Q: The target is the flagellar protein FliT from Fodinibius: MESLVYHLREMIKINTEMLVKLHKDDISVEYLREAFDNRGMHVQKVNEIVPTMDKEALSDEESASLKKLFDKFNRQGEKIQKTLDEVTQQSQDKLTDAVQRRKAEDGYRVLK

The starting binder is: DEEEEAKERLEELFEALKEFLSQQIRFLSAVLERISDKDDDDDDIEEIIRRLARRIDELEEKIFRLAAKLFS

In silico complex, binder last:
């Protein structure tokens, strides 16, 4: 129980920092990679701990506390996914623009 | 090379998003087995997992097309 709560809180901290940095524009892919590696280690620990839990031994208070942490992690995940979708779309648009400029330049040179 | 740099960044972002979604699935699967109650909450979580898996498949196709189409 203590170990599970610890890992959930660490994952939430990483998500919180990521959300702040994603709002700054110009996010580093190397930062994302490191953040996901660190988060992934905690997810692995959760996957090791949860199967060993006796769910029926949890008090109502303990169950509610875990649900709050679970819900927060998922809400942050939805925000991160939405923001990454937007950043990815912007990057796709930039690539499309670069390709269109190259084709227009090549076409102009050929006609002359 | 502006076009090549944009292509590399887009591929890296697709891979990062795919990795993020994979971690979300692993987390939800673990919680579904043990913390989700006997109620209908299990159906909601399963649908979320299916949506994330479809997004991963879509991203894999985009990565494949990016490598094949823009460089062929």
């Amino acid at each position: 129980m203590e170990s599970l709560v610890y890992h959930l809180r660490e994952m939430i901290k990483i998500n919180t920092e990521m959300l702040v940095k994603l709002h700054k524009d110009d996010i580093s892919v190397e930062y994302l990679r490191e953040a996901f590696d660190n988060r992934g280690m905690h997810v692995q620990k959760v996957n090791e701990i949860v199967p060993t839990m006796d769910k029926e031994a949890l008090s109502d208070e303990e169950s509610a506390s875990l649900k709050k942490l679970f819900d927060k992690f998922n809400r942050q995940g939805e925000k991160i996914q939405k923001t990454l979708d937007e950043v990815t779309q912007q990057s796709q648009d930039k690539l499309t623009d670069a390709v269109q400029r190259r084709k227009a330049e090549d076409g102009y040179r050929v006609l002359k | 090379d502006e076009e090549e740099e944009a292509k590399e960044r887009l591929e890296e972002l697709f891979e990062a998003l795919k990795e993020f979604l994979s971690q979300q699935i692993r987390f939800l699967s673990a919680v579904l087995e043990r913390i989700s109650d006997k109620d209908d909450d299990d159906d909601d979580i399963e649908e979320i997992i299916r949506r994330l898996a479809r997004r991963i498949d879509e991203l894999e196709e985009k990565i494949f097309r990016l490598a094949a189409k823009l460089f062929s």

A: Every structure and effect here comes from computational prediction, and none from lab measurement.

Q: Suppose someone swaps A16S and L17M into the binder. Is that an upgrade for binding?

A: No, a predicted downgrade. On the binder's first helix, Ala16 rests against the target's Phe36 and Leu17 against its Leu84. The variant has no reliable placement, so its contacts are unknown. Serine may suit that greasy patch poorly, but the two replacements can't be separated. The starting design remains the current lead.

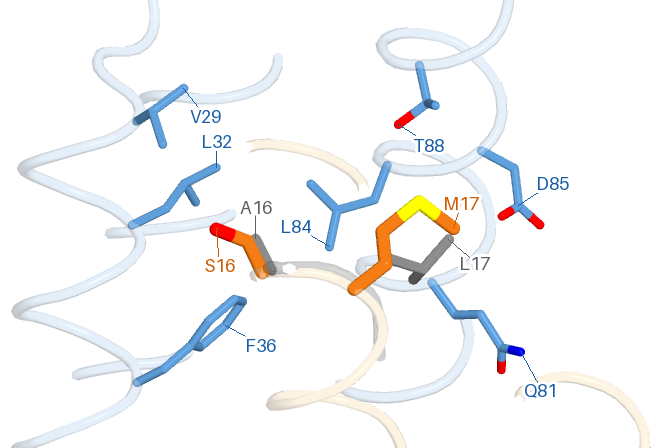
L17M and A16S near the target's Phe36 and Leu84, with old side chains gray, new ones orange and target residues blue. In every panel, a dashed line is a polar contact in that particular model; some don't hold up in repeat predictions, and the text doesn't count them.

Q: What's the verdict on K7A with A30I?

A: Unfavourable, with much weaker predicted binding and no trustworthy complex. Binder Lys7 lies against the target's Leu95, and binder Ala30 against its Asn47. Alanine removes most of lysine's hydrocarbon stem, while isoleucine adds branched bulk, and either might matter.

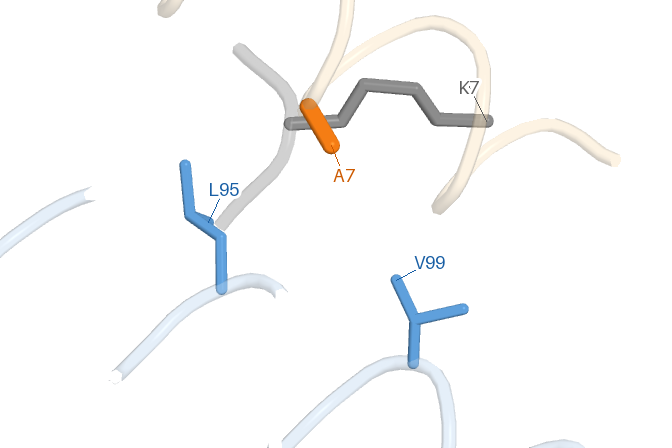
K7A beside the target's Leu95 and Val99.

Q: Are A6L, R26H and A30F likely to strengthen binding?

A: No, probably neutral. Binder Leu6 adds the target's Lys94 to alanine's contact with Leu95, and Phe30 reaches target Val50 as well as Asn47. His26 loses arginine's faint touch on target Val43 and Asn47. Elsewhere, binder Glu19 gains a salt bridge to target Arg33 while some packing disappears. Gains and losses may cancel, and the current lead stays.

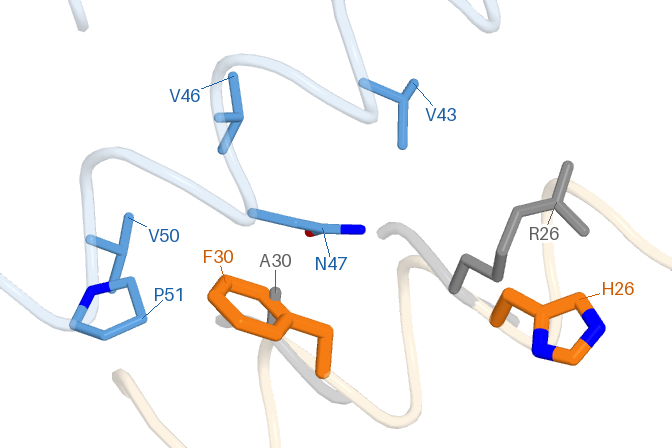
A30F and R26H near the target's Val43, Asn47 and Val50.

Q: Is E3N with L28K harmful or helpful to the complex?

A: Very harmful, by prediction. Binder Glu3 lies against the target's Val99 and Arg102, forming a salt bridge with the arginine that neutral asparagine can't keep. Binder Leu28 only grazes target Asn74, though a charge there could disturb the binder itself. With no dependable docking, both explanations are guesses.

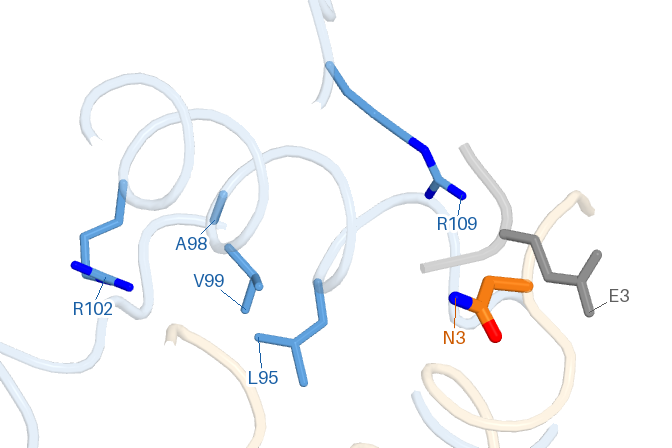
E3N near the target's Val99 and Arg102.

Q: Would the next step, L10M with F20H, be an upgrade?

A: No, a downgrade in the model, which can't place the variant with confidence. Binder Leu10 contacts the target's Ser91 and Gln92. Binder Phe20 sits among target Phe36, Arg39, Gly77, Ile80 and Gln81, a partly greasy, partly polar site. Histidine's ring may fit it poorly, or methionine may be responsible.

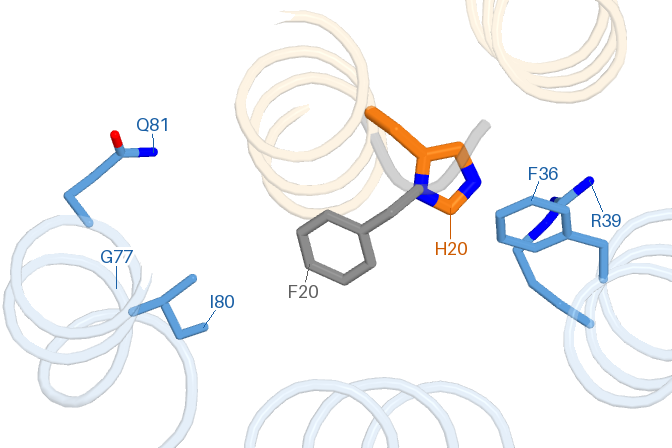
F20H among the target's Phe36, Arg39, Gly77, Ile80 and Gln81.

Q: What's the verdict on E3K, E12Q and L13P?

A: Strongly unfavourable: predicted binding drops and no clear arrangement emerges. Binder Glu12 touches the target's Val29, and Leu13 touches its Val29 and Val87. Proline lacks the backbone hydrogen a helix needs, so it probably distorts this stretch. Binder Lys3 would also bring a positive charge to target Arg102.

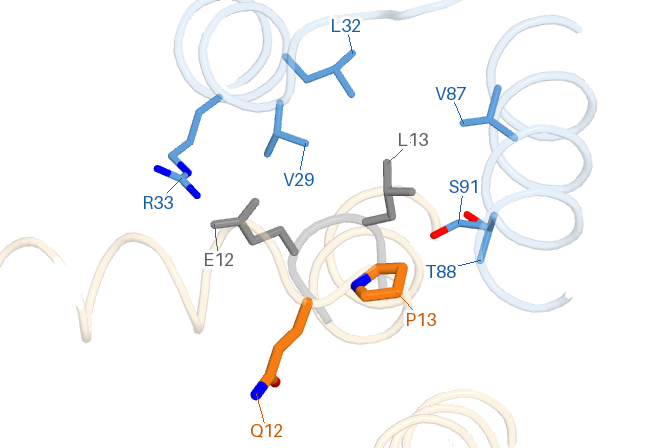
L13P and E12Q, laid onto the earlier pose, near the target's Val29, Arg33 and Val87.

Q: Is L10I with R34Y likely to strengthen binding?

A: No, it's probably neutral, although the binder docks differently. Its Ile10 keeps the target's Ser91 and Gln92 and adds Leu95. Binder Arg34 hydrogen-bonds to the backbone of target Val50, Pro51 and Met53; Tyr34 instead lies against Val50 and Lys55, with a backbone hydrogen bond to the lysine. Neither replacement is kept.

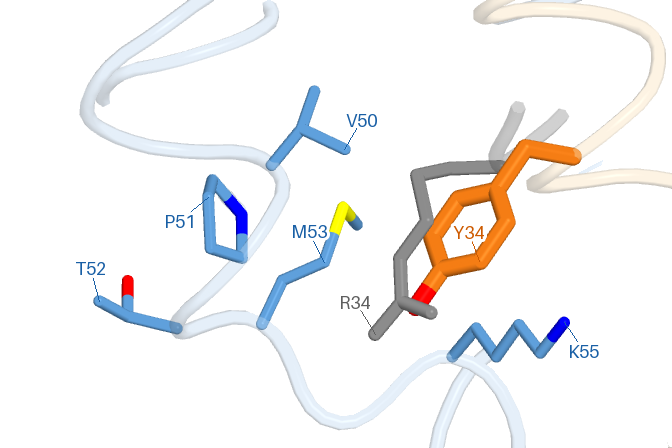
R34Y beside the target's Val50, Pro51, Met53 and Lys55.

Q: Are F20M, R26G and A30V harmful or helpful?

A: Harmful, the prediction says. Binder Met20 keeps most of phenylalanine's neighbours, though it meets the target's Arg39 through a backbone hydrogen bond rather than packing. Val30 adds target Val50, and Gly26 only brushes target Asn47. Binder Gln24 trades its hydrogen bond to target Arg39 for one to Asn74. The contacts give no clear cause, but glycine may loosen the helix.

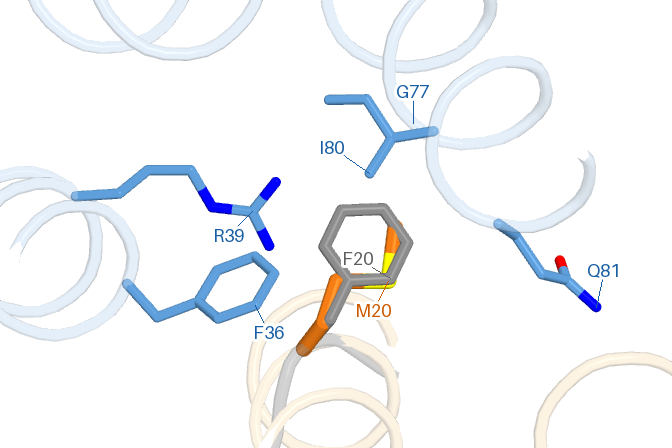
F20M among the target's Phe36, Arg39, Gly77, Ile80 and Gln81.

Q: Suppose we put in R34K and L52Q. An upgrade?

A: No, a large predicted downgrade, without a credible complex. Lysine keeps binder Arg34's charge but may not reproduce its hydrogen bonds to the target backbone. Leu52, on the binder's second helix, hardly reaches target Gln81, so glutamine there might act by weakening the packing between the binder's helices.

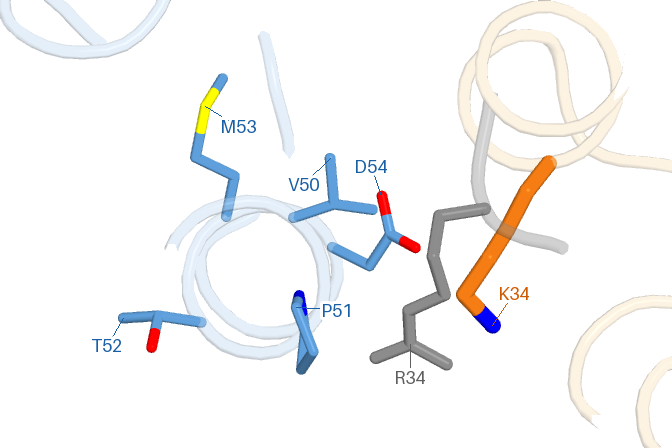
R34K near the target's Val50, Pro51 and Met53.

Q: And the verdict on L13I with F20Y?

A: Unfavourable, with weaker predicted binding and an uncertain placement. Isoleucine branches closer to the backbone than binder Leu13, which could spoil the fit against the target's Val29 and Val87. Tyrosine's hydroxyl could crowd the site around target Gly77. Either conservative replacement may be the cause.

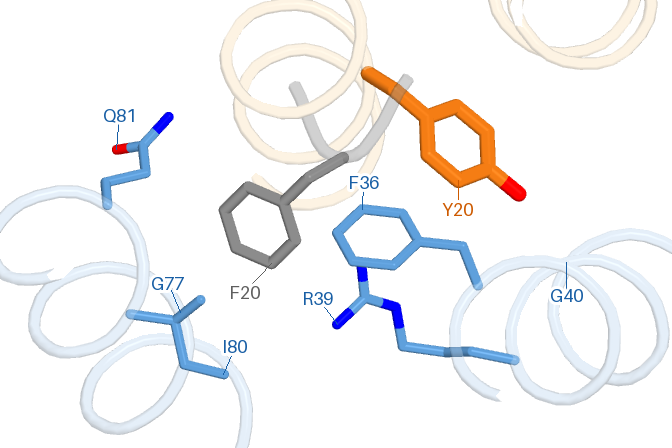
F20Y near the target's Phe36, Arg39, Gly77 and Gln81.

Q: Are R9M and I45L likely to strengthen binding?

A: No, they probably weaken it, and the binder shifts position. Its Arg9 hydrogen-bonds to the backbone of Ile27 in a target loop, whereas Met9 makes no lasting contact. Binder position 45 has no stable target contact with either side chain. The lost bond is the likelier cause, though it isn't isolated.

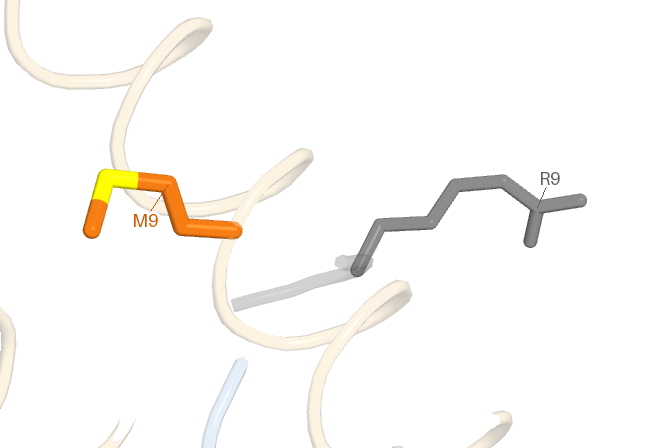
R9M, with the old binder laid onto the new pose and no target residue close enough to draw.

Q: Is the step with A6K, Q23F and L70A harmful or helpful?

A: It's predicted to be very harmful, and the docking is unresolved. Binder Gln23 hydrogen-bonds to the target's Arg39 and Phe36 backbone and lies against its Gly40. Phenylalanine can't make those bonds and needs more room. Binder Lys6 adds charge beside target Leu95, while binder Leu70 has no persistent target contact to lose.

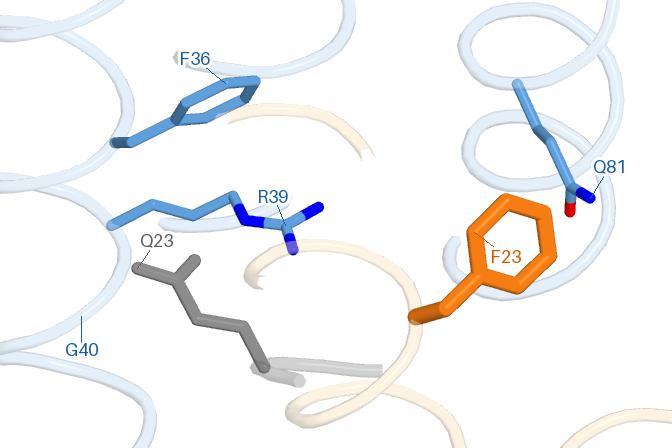
Q23F, laid onto the earlier pose, near the target's Phe36, Arg39 and Gly40.

Q: Would swapping in A16G, L17F and L21A be an upgrade?

A: No, a large downgrade is expected. The original binder residues touch the target's Phe36, Leu84 and Gln81, respectively. Glycine and alanine remove packing surface, and a rigid ring between them may not fit. The variant's placement is too uncertain to tell.

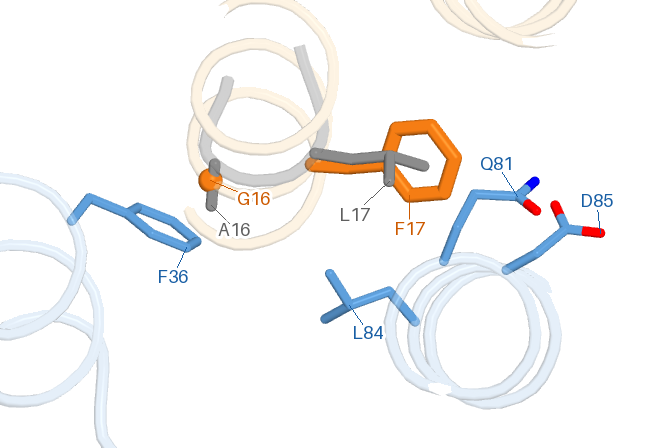
L17F and A16G near the target's Phe36, Gln81 and Leu84.

Q: What's the verdict on K7N with D37L?

A: Very unfavourable in the prediction, with no settled binding position. Asparagine is shorter than binder Lys7 and may cover the target's Leu95 less well. Leucine removes the salt bridge from Asp37, in the binder's loop, to target Lys55. Either loss could contribute.

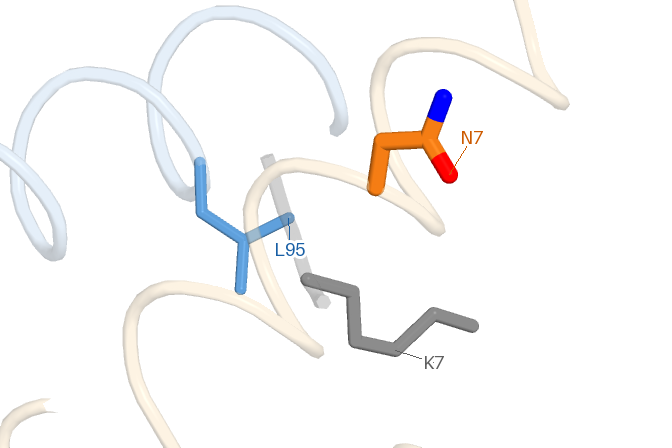
K7N, laid onto the earlier pose, beside the target's Leu95.

Q: Is F27I with R34Y likely to strengthen binding?

A: Yes, likely, and by a lot. Binder Ile27 keeps phenylalanine's contacts with the target's Met11, Val46, Phe70 and Phe73, and exchanges Leu8 for Val43. Tyr34 gives up arginine's bonds to the target backbone and rests against its Met53, Lys55 and Leu58. Binder Gln23 and Arg26 now pack against target Val43, and Arg26 hydrogen-bonds to target Gln44.

A smaller hydrophobic side chain may let the helix seat better. R34Y alongside L10I is neutral, which hints at F27I without isolating it. This pair becomes the current lead.

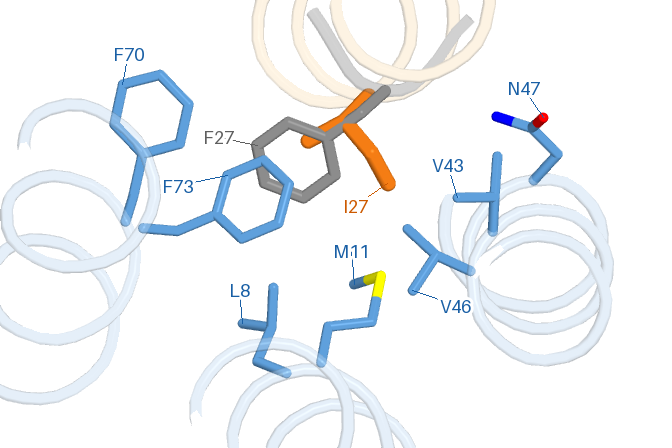
F27I among the target's Met11, Val43, Val46, Phe70 and Phe73.

Q: On that design, are E2L, L28M and R55F harmful or helpful?

A: Very harmful, as modelled. Binder Met28 makes firmer contact with the target's Asn74 than leucine does. But Leu2 loses glutamate's salt bridge to target Arg101, and Phe55 loses arginine's to target Asp85, only skimming Gln81. Binder Arg26's bond to target Gln44 goes too. The extra packing apparently can't repay those polar losses.

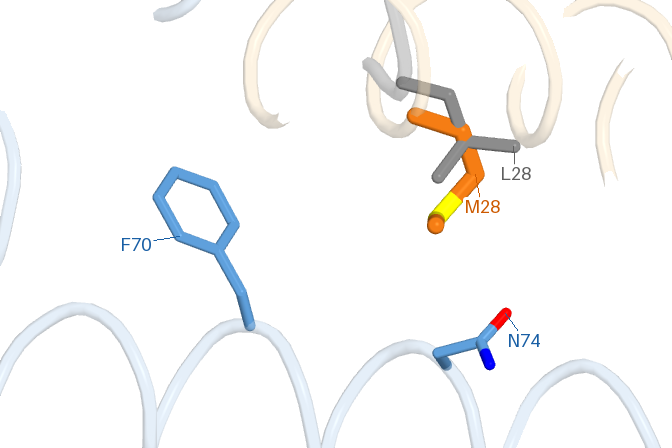
L28M near the target's Phe70 and Asn74.

Q: Suppose L17M, F20N and Q24M go in. Is that an upgrade?

A: Yes, a predicted upgrade. Binder Met17 extends leucine's contact with the target's Leu84 to Gln81, Asp85 and Thr88. Asn20 loses the ring's broad packing but still touches target Phe36, and hydrogen-bonds to Arg39, Gln81 and the Gly77 backbone. Met24 leaves glutamine's target partners, Arg39 and Phe73, for Gly77 and Glu78. Binder Glu12 also gains a salt bridge to target Arg33.

The small amide may satisfy this site's polar groups in a way histidine, methionine and tyrosine don't, though each comes with other replacements. L17M also appears in the unfavourable first step, so context seems to matter. All three join the current lead.

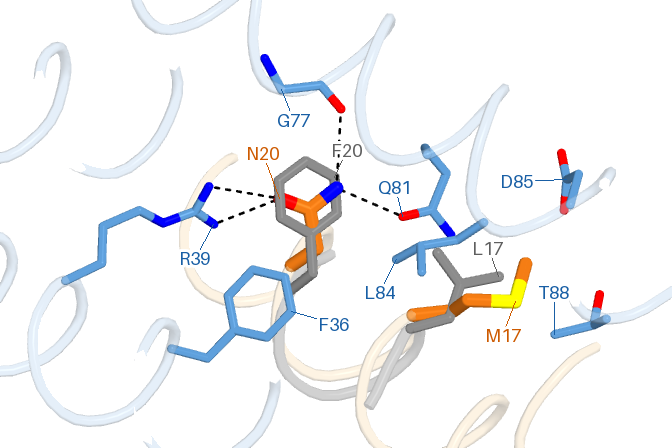
F20N and L17M near the target's Phe36, Arg39, Gly77, Gln81 and Leu84.

Q: What's the verdict on E8K with D37S?

A: Unfavourable, with far weaker predicted binding and an altered docking position. Binder position 8 holds no steady contact before or after the charge reversal. Binder Asp37 by now only grazes the target's Lys55, and Ser37 makes a backbone hydrogen bond to it. These contacts don't explain the drop, and the current lead stays.

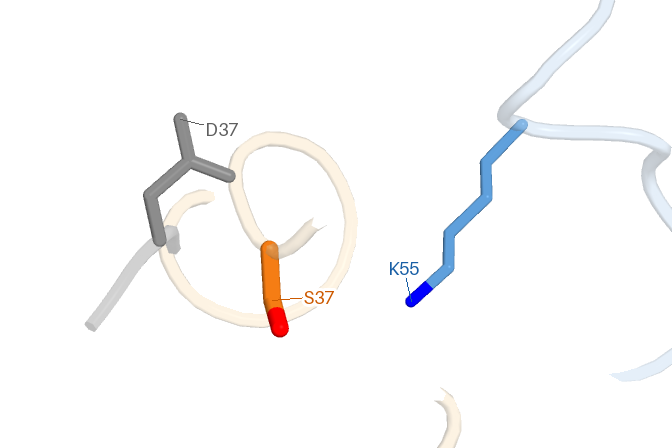
D37S beside the target's Lys55.

Q: Which design comes out best overall?

A: The one carrying L17M, F20N, Q24M, F27I and R34Y, with a confidently modelled interface and far better predicted binding than the start: DEEEEAKERLEELFEAMKENLSQMIRILSAVLEYISDKDDDDDDIEEIIRRLARRIDELEEKIFRLAAKLFS

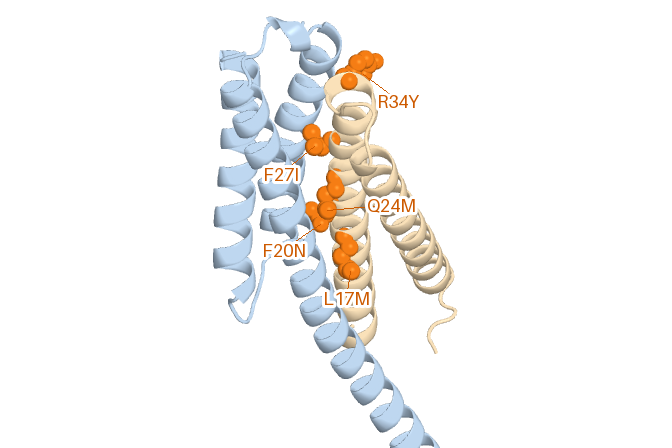
The final complex, with the target pale blue, the binder pale orange and side chains that differ from the start as orange spheres.

Q: What does this target want from a binder?

A: The predictions favor a long helix mixing moderate hydrophobic side chains with well-placed polar ones. Binder Ile27 fills the patch around target Met11, Val43, Val46, Phe70 and Phe73. Binder Leu10, Leu13 and Met17 cover the target's stretch from Leu84 to Gln92, with Met24 over its Gly77 and Glu78. In the final model, binder Tyr34 rests on target Val50 and Pro51.

Between the greasy patches, amides at binder positions 20 and 23 bond to target Arg39, and binder Arg26 bonds to target Gln44 and Asn47. Toward the edges, binder Glu3 pairs with target Arg102, Glu12 with Arg33, and Arg55 now with Glu78, while binder Arg9 holds the target's loop.

The predictions disfavor designs with proline or glycine in this helix, rings at binder positions 17 or 23, a shortened Lys7, or hydrophobic residues in place of salt bridges. Since every step combines replacements, these preferences remain inferences.